The target was the bacterial ribonuclease VapC.

Target sequence: MKHYLIDTNIAIFYIKGKFDLKTKFDSLSIENCFISEITLAELKFGVENSKSVEKNRIALNKFLLGMNVLPILTCLDLYAKEKARLRKLGTPIADFDLLIGATAIVYNMVMVTNNTHHFDRINGINLEDWTKN

Starting minibinder sequence: MKLKEKFDKEFINLLRTILSPNLKYNYETEKKIKIITELIYNISKKAGIKVPKKEVKEAVKEAVELYKKGEWEKLLIV

This is the structural model for those sequences.
């Protein structure tokens, strides 16, 4: 059974009802969908930085009832190794993106993003873009 | 504490780490317990922690029960 790590943009699109993502999530069962603690932090920031903080906090909490959250602590060794490798190649990845990508690899998940070019140079990563088609 | 008697510190720390971000969600469904059990088992095996999957599942269920009883602090190991 495939497990999916949902990046921050995809989570936001789902919460806002865009790209028919509700149908996709329903077909796969939400229990197979995960977010990183980094994505959770970014979503919480988005709520506090929004025009309708309380409304958006409620929407985020409702989304979280259906989602599993993965810690970054288990991903730090891989993050460090990949960061060093990519720096030697002159092709670094932003730290939040690299931490999320490392999470997908550590937990053997397909990473779902609309920015596949941000992640495709991470060794061993599997990517899908659910905003296409 | 039954978990601390049966499992070593490294496993308890891993169990706590993976479960903690999810504890306010309903983990009583067999589907969620099964998925989290597989994640903890696979990560523990990669870390060289040899705990059979059946015992990982029992540990997950016991940890969730501790959370529901307000006894999560019993899993803190320093």
């Amino acid at each position: 059974m495939k497990h999916y790590l949902i990046d921050t943009n995809i989570a936001i699109f789902y919460i806002k009802g865009k790209f028919d993502l509700k149908t996709k999530f329903d077909s796969l069962s939400i229990e197979n969908c995960f977010i990183s603690e980094i994505t959770l932090a970014e979503l919480k920031f988005g709520v506090e930085n929004s025009k309708s903080v309380e409304k958006n906090r409620i929407a985020l909490n409702k989304f979280l009832l259906g989602m599993n959250v993965l810690p970054i602590l288990t991903c730090l060794d891989l993050y460090a190794k990949e960061k060093a490798r990519l720096r030697k190649l002159g092709t670094p990845i932003a730290d939040f993106d690299l931490l999320i990508g490392a999470t997908a690899i550590v937990y053997n998940m397909v990473m779902v993003t609309n920015n596949t070019h941000h992640f495709d140079r991470i060794n061993g990563i599997n990517l899908e873009d659910w905003t296409k088609n | 504490m039954k978990l601390k008697e049966k499992f070593d510190k490294e496993f308890i720390n891993l169990l706590r780490t993976i479960l903690s971000p999810n504890l306010k969600y309903n983990y009583e469904t067999e589907k969620k317990i099964k998925i989290i059990t597989e994640l903890i088992y696979n990560i523990s095996k990669k870390a060289g922690i040899k705990v059979p999957k059946k015992e990982v599942k029992e540990a997950v269920k016991e940890a969730v029960e501790l959370y529901k009883k307000g006894e999560w602090e019993k899993l803190l190991i320093v």

None of these binders was made or assayed, and all structures and binding outcomes are computed predictions.

Relative to the starting design, I36H+I43M strengthened the predicted association with the target. In the binder's second helix, Ile36 had lacked a stable partner, whereas His36 hydrogen-bonded to target Asn68. Met43 retained the isoleucine's contacts with target Val106 and Tyr107 and, being longer, also reached Thr74. Elsewhere, binder Lys32 gained a hydrogen bond to the backbone of target Met67, while binder Leu39 lost contact with target Tyr107. Either replacement could have supplied the gain, and both were carried forward as the current lead.

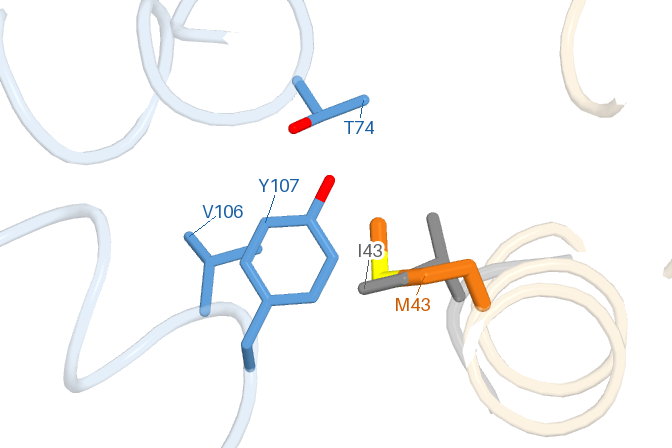
I43M beside target Thr74, Val106 and Tyr107, with the old side chain in gray, the new one in orange and target residues in blue. The close-ups each come from a single predicted structure, whose polar contacts are dashed; the text counts only contacts that most of the models share.

Upon P21L+N22Y+I35K, the complex was predicted to form far less readily. In the lead's first helix, Pro21 lay against target Glu37, Val69 and Pro71, and Asn22 hydrogen-bonded to the Val69 backbone. Ile35, in the second helix, touched target His3, Glu31 and Phe34. The candidate could not be placed reliably and was discarded; crowding near Val69 or a charge against Phe34 may have been responsible.

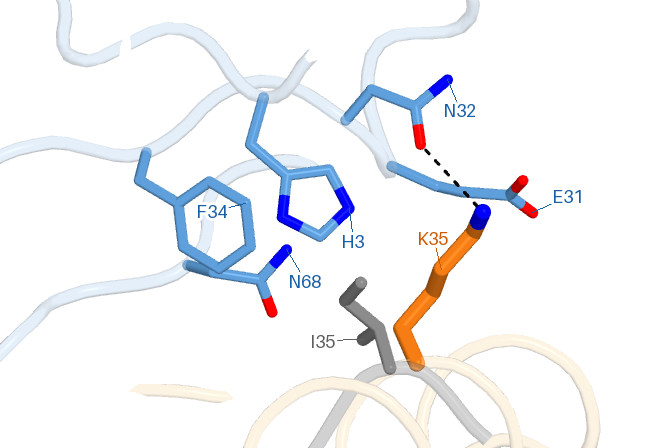
I35K with target His3, Glu31 and Phe34.

P21V+N26G+K32F+L39I was judged a large loss for predicted binding, and the lead was retained. The replacements affected binder Pro21, the loop residue Asn26, which bonded to the backbone of target Met67, Lys32, which bonded to that backbone and to target Asn68, and Leu39, which rested on target Phe34. Phenylalanine could not supply the lysine's hydrogen bonds, but no dependable binding geometry emerged to separate the four effects.

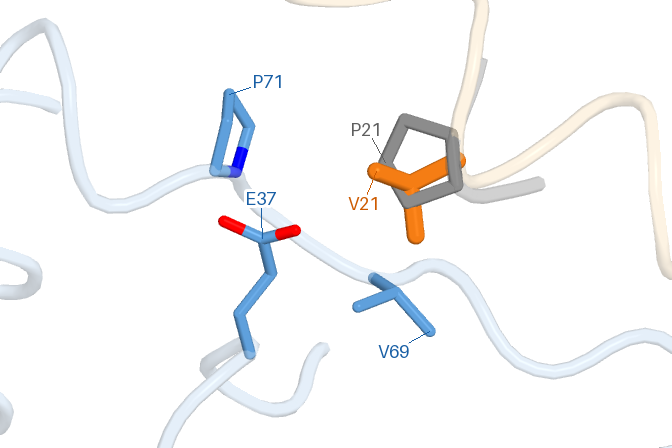
P21V with target Glu37, Val69 and Pro71.

The candidate carrying I18L+M43Y was predicted to bind more weakly than the current lead. Ile18, in the binder's first helix, had only grazed the target, whereas Leu18 settled against target Pro71 and Tyr107. Binder Tyr43 met the same residues as methionine. These contacts did not explain the decline, and neither replacement was kept.

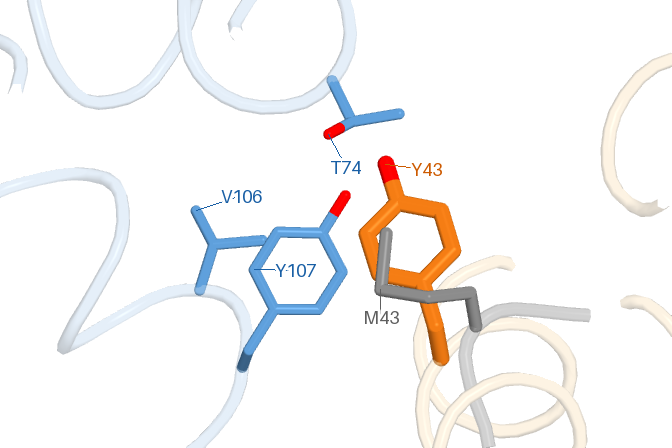
M43Y with target Thr74, Val106 and Tyr107.

Relative to the current lead, N26Y+K31R+H36N greatly weakened the modelled association and was set aside. Binder Asn26 and His36 had hydrogen-bonded to target Met67 and Asn68, respectively, and Lys31, in the second helix, had leaned on target Glu31. The new arrangement was uncertain. Although asparagine remained capable of hydrogen bonding, it may have been too short to substitute for histidine.

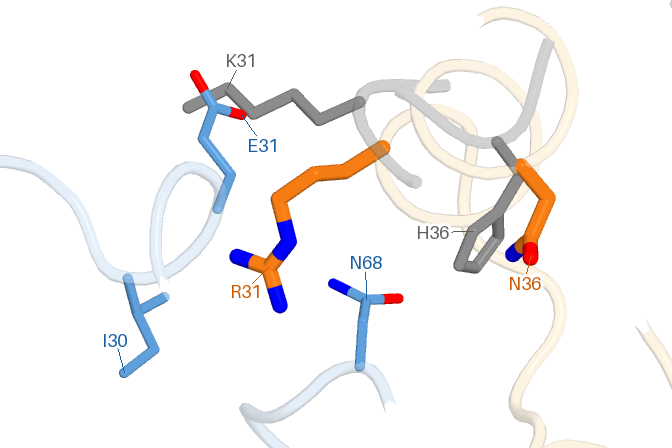
K31R+H36N with target Ile30, Glu31 and Asn68.

Upon I18V+Y27L+I35H+L39V, the complex was expected to form much less readily, leaving the lead unchanged. Binder Ile18 and the loop residue Tyr27 had made little or no contact, but Ile35 and Leu39 had both covered target Phe34. A polar histidine and a shorter valine plausibly degraded this nonpolar cover, although no trustworthy model of the complex was obtained.

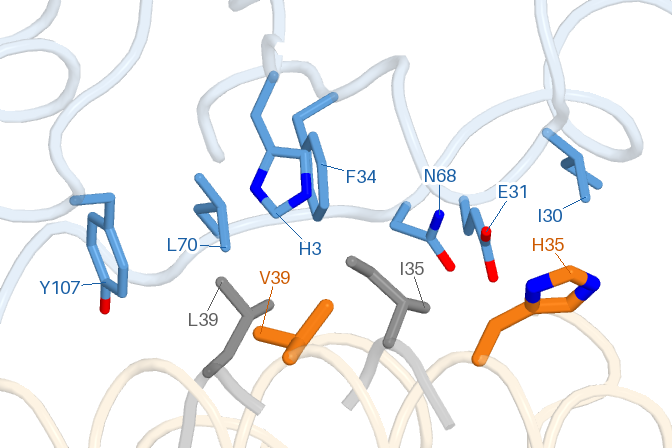
I35H+L39V with target His3, Glu31, Phe34 and Tyr107.

L39Q+M43S counted as a major setback for predicted binding and was rejected. Binder Leu39 had contacted target Phe34, and Met43 had spanned target Thr74, Val106 and Tyr107. The candidate found no well-defined position, probably because polar glutamine and small serine were poor partners for this largely hydrophobic surface.

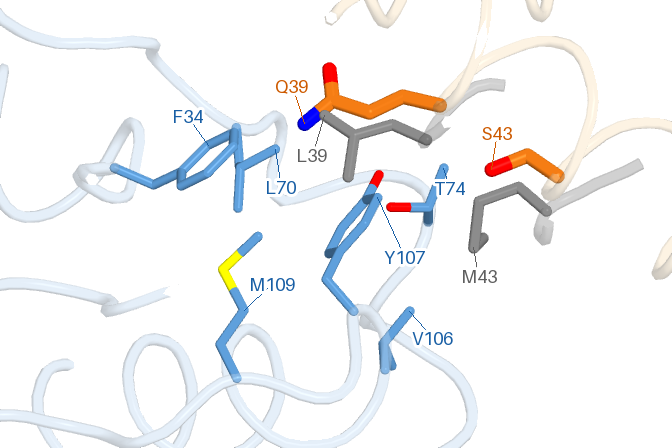
L39Q+M43S with target Phe34, Thr74, Val106 and Tyr107.

With I18L+H36Q, the binder was computed to bind more weakly than the current lead. Leu18 again engaged target Pro71 and Tyr107, and Gln36 preserved the hydrogen bond to target Asn68, while binder Leu39 exchanged target Phe34 for Tyr107. The candidate was dropped. Both candidates containing I18L had declined, suggesting that its added contact was unhelpful, but it was never examined alone.

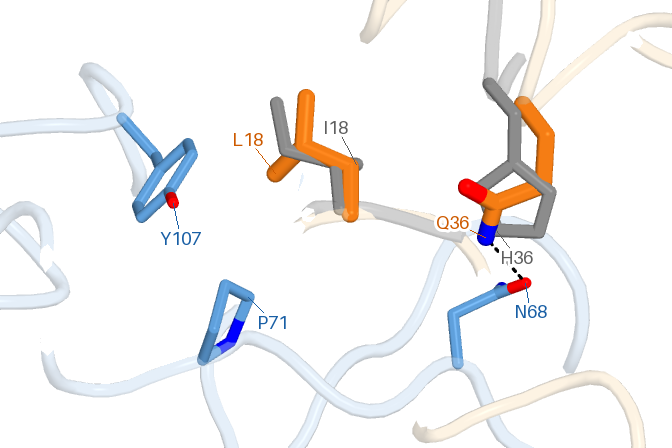
I18L+H36Q with target Asn68, Pro71 and Tyr107.

Compared with the current lead, N22I+Y25I+L39Y sharply weakened the predicted association and was not adopted. Tyr25, in the binder's first helix, had hydrogen-bonded to target Lys44 and touched Leu64. Isoleucine side chains could reproduce neither that bond nor the one from Asn22 to target Val69, and Tyr39 may have been too bulky beside target Phe34. The binding mode was unresolved, so these explanations remained tentative.

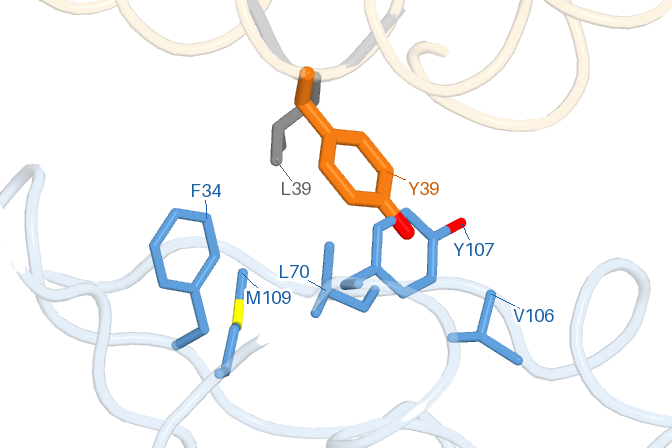
L39Y superimposed on the lead's binding geometry, with target Phe34, Leu70 and Tyr107.

Upon I18D+N22L+Y25N, the modelled complex formed far less readily, and the lead stood. No reliable placement was found. Leu22 lacked the polar group that had engaged the backbone of target Val69, and Asn25 had less reach than tyrosine toward target Lys44 and Leu64. Asp18 may also have brought an unfavorable charge near target Pro71 and Tyr107.

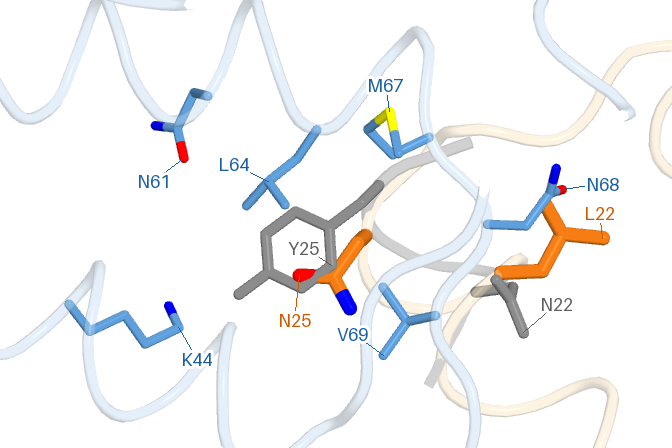
N22L+Y25N overlaid on the lead's binding geometry, with target Lys44, Leu64 and Val69.

N26Y+K46L was judged a loss for predicted binding and was not retained. Tyr26 made no lasting contact where asparagine had bonded to the backbone of target Met67. In the binder's second helix, Lys46 had hydrogen-bonded to the backbone of target Val106, which Leu46 merely brushed. Losing the lysine's donor group or adding bulk to the loop could have accounted for the decline.

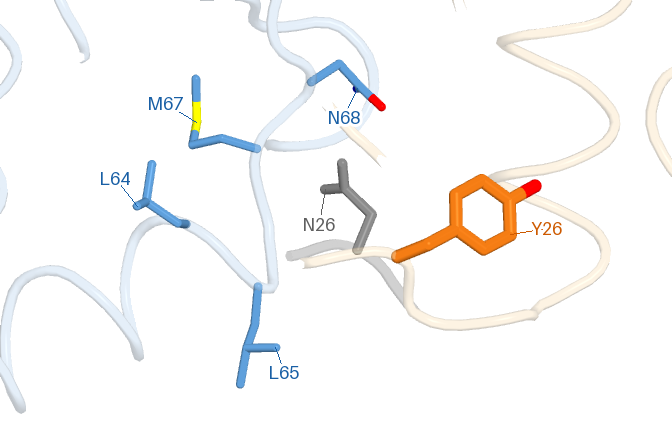
N26Y with target Leu64, Leu65, Met67 and Asn68.

The candidate bearing P21W+N22W+K31Y+M43L was expected to bind far more weakly than the current lead. Binder Pro21 and Asn22 had fitted closely around target Val69, where adjacent tryptophans were probably difficult to accommodate. The contacts of binder Lys31 with target Glu31 and of Met43 around target Val106 were also at stake. The candidate yielded no credible bound structure and was discarded.

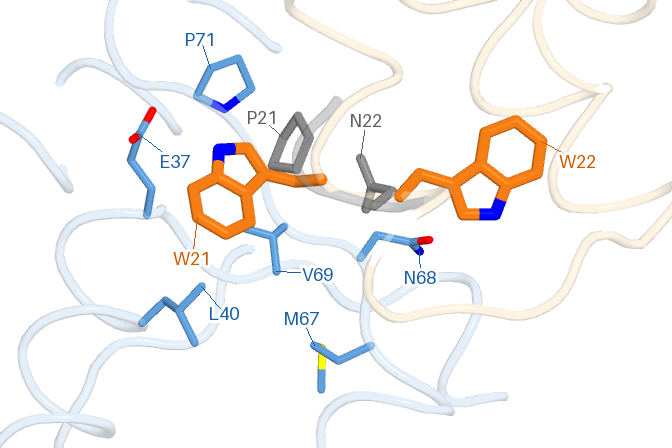
P21W+N22W with target Glu37, Asn68, Val69 and Pro71.

Relative to the current lead, I35Q+M43F greatly weakened the computed association and was rejected. Glutamine put a polar amide where Ile35 had met target His3, Glu31 and Phe34, and phenylalanine put a rigid ring where flexible Met43 had met target Thr74, Val106 and Tyr107. Either might have spoiled the fit, but the new contacts could not be established.

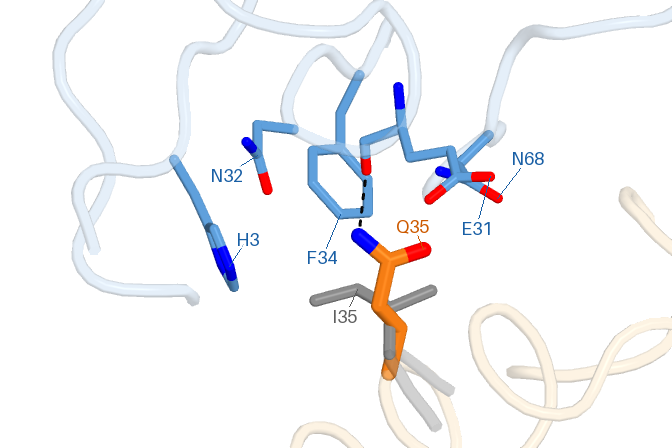
I35Q with target His3, Glu31 and Phe34.

Upon L14I+K31L+K32R+K46E, the complex was predicted to form much less readily, and the lead was kept. Leu14, in the binder's first helix, had scarcely reached target Thr74, whereas the three lysines had engaged target Glu31, Met67, Asn68 and Val106. Glu46 could not donate a hydrogen bond to a backbone carbonyl, and Arg32 may have fitted poorly near Met67 and Asn68. The model was too uncertain to distinguish these possibilities.

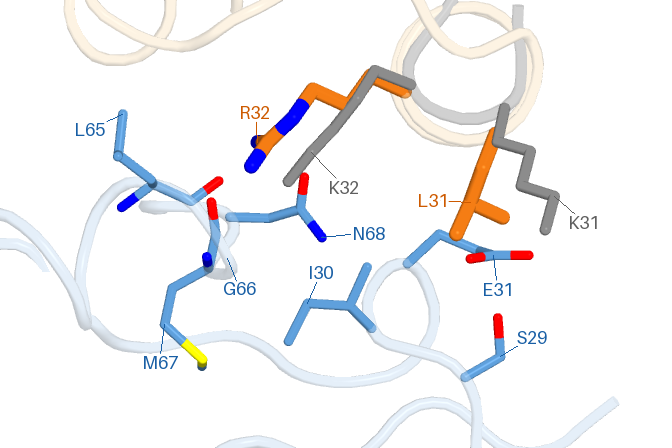
K31L+K32R superimposed on the lead's binding geometry, with target Glu31, Met67 and Asn68.

N22T+N26G+K31A+L39I counted as a gain for predicted binding. Thr22, small and polar like asparagine, preserved the hydrogen bond to the backbone of target Val69. Ala31 still touched target Glu31, and Ile39 contacted target Tyr107 as well as Phe34. Binder Pro21 additionally reached target Leu70, while Tyr25 gained contact with target Leu40 and a backbone-to-backbone hydrogen bond with Gly66. These additions apparently outweighed the loss of the hydrogen bonds made by binder Asn26 and His36, and all four replacements entered the current lead. Because N26G and L39I were tolerated here, the earlier loss with P21V+N26G+K32F+L39I more likely arose from P21V or K32F.

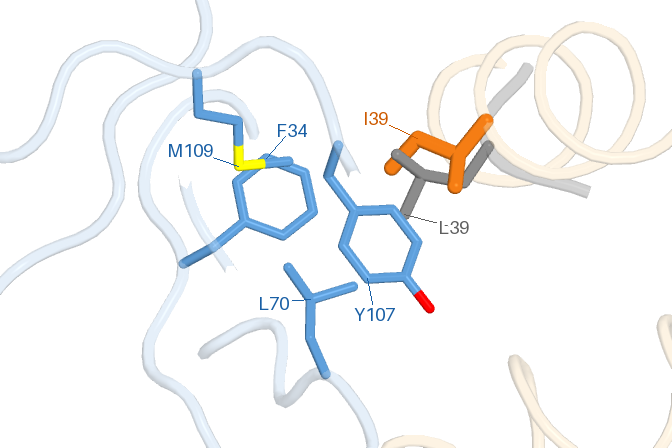
L39I with target Phe34, Leu70, Tyr107 and Met109.

With Y27K+E28M+I35V, the binder was predicted to bind far more strongly than the current lead. In the loop, Lys27 formed a backbone-to-backbone hydrogen bond with target Leu65, where tyrosine had made no persistent contact; position 28 had no stable partner before or after. Val35 kept target Glu31 and Phe34 and restored contact with His3. Binder Lys32 gained a bond to the Leu65 backbone, and both it and Thr22 came to rest against target Asn68. Binder Pro21, Thr22 and Tyr25 lost packing against target Leu70, Val69 and Leu64, respectively. A better-seated loop and a compact side chain at position 35 may both have helped, although neither was isolated. This candidate became the current lead.

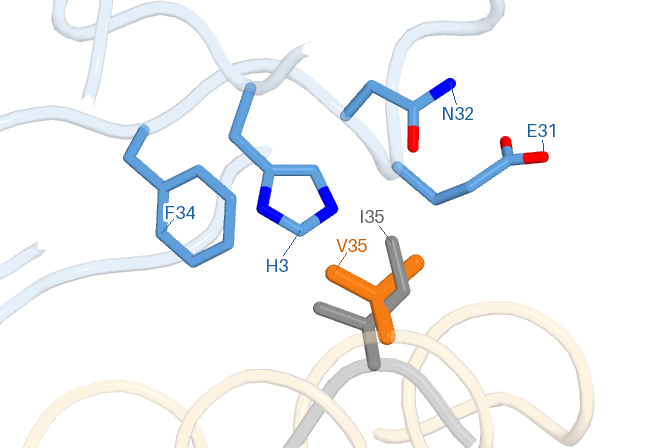
I35V with target His3, Glu31, Asn32 and Phe34.

Relative to the current lead, T17Y+I18W greatly weakened the predicted association. In the binder's first helix, Thr17 had touched target Pro71 and Leu73; Tyr17 added Thr74 and hydrogen bonds to the Leu73 and Thr74 backbones. Trp18 extended the isoleucine's contact with target Tyr107 to Phe34, Leu70 and Pro71. However, binder Ile39 lost target Tyr107 and Met109, and Met43 lost target Val106. The large rings seemingly gained their contacts at the expense of the second helix, and they were not kept.

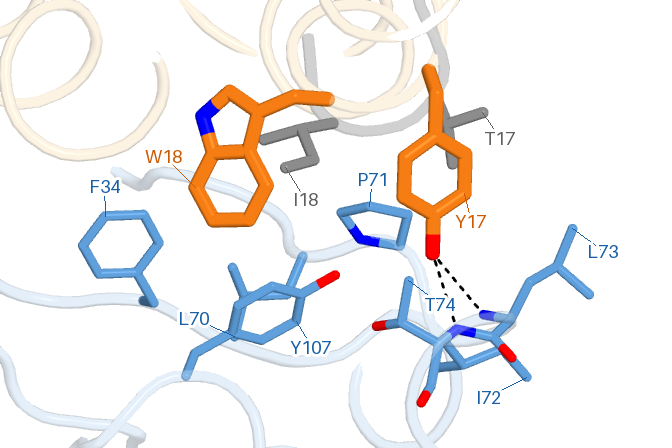
T17Y+I18W with target Phe34, Pro71, Leu73, Thr74 and Tyr107.

Upon G26F+K32L+H36F, the complex was predicted to form far less readily. The binder sat differently on the target. Phe26 met target Leu40 and Val69, whereas glycine had skimmed Leu64, Leu65 and Met67. Leu32 lay against target Phe34, Asn68 and Leu70, and Phe36 against target Pro71. The hydrogen bonds from Lys32 to the target backbone and from His36, which in the lead again engaged target Asn68, were gone. These polar contacts may have helped to orient the binder. The candidate was discarded.

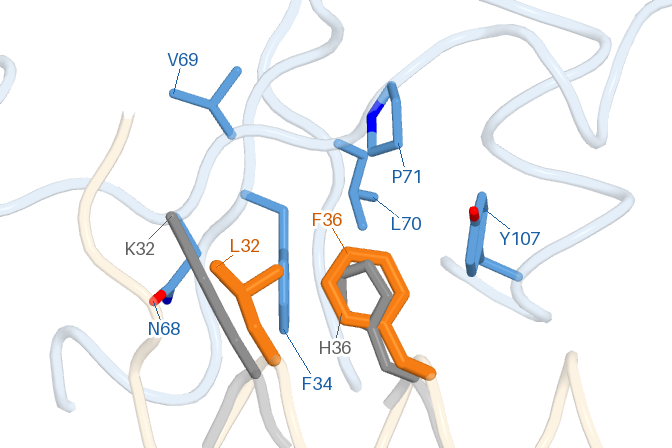
K32L+H36F, with the lead superimposed on the new binding geometry, beside target Phe34, Asn68, Leu70 and Pro71.

The best design overall carried N22T+N26G+Y27K+E28M+K31A+I35V+I36H+L39I+I43M and was predicted to bind far more strongly than the starting design, with a confidently modelled interface.

Final sequence: MKLKEKFDKEFINLLRTILSPTLKYGKMTEAKIKVHTEIIYNMSKKAGIKVPKKEVKEAVKEAVELYKKGEWEKLLIV

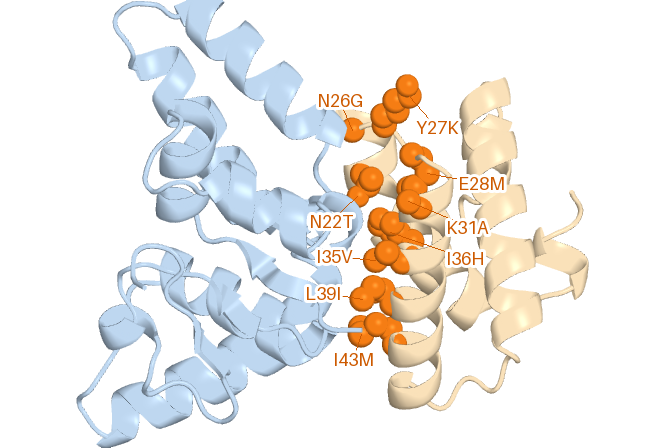
The final complex, with the target in pale blue, the binder in pale orange and side chains differing from the start as orange spheres.

Taken together, the predictions favored a binder that covered the target's nonpolar surface with moderately sized, nonaromatic side chains. In the second helix, Val35 and Ile39 shared target His3 and Phe34, Ile39 also reached Tyr107 and Met109, and Met43 covered Val106 and Tyr107. In the first helix, Thr17, Ile18 and Pro21 fitted against target Val69, Pro71, Leu73 and Tyr107. An aromatic ring was retained at binder Tyr25, beside target Leu40 and Lys44.

The predictions also favored hydrogen bonds along the target segment from Leu65 to Val69, largely to its backbone. These came from a small polar residue at binder position 22, the loop backbone at 27, lysine at 32 and histidine at 36, while binder Lys46 engaged the backbone of target Val106. Glycine at 26 and alanine at 31 sufficed. Because replacements always came in combination, individual preferences remained inferences, but the disfavored candidates argued against large rings at binder positions 17, 18, 21, 22, 26, 39 and 43, polar or charged side chains at 35, 39 and 43, and nonpolar substitutes for the hydrogen-bonding residues at 22, 32, 36 and 46.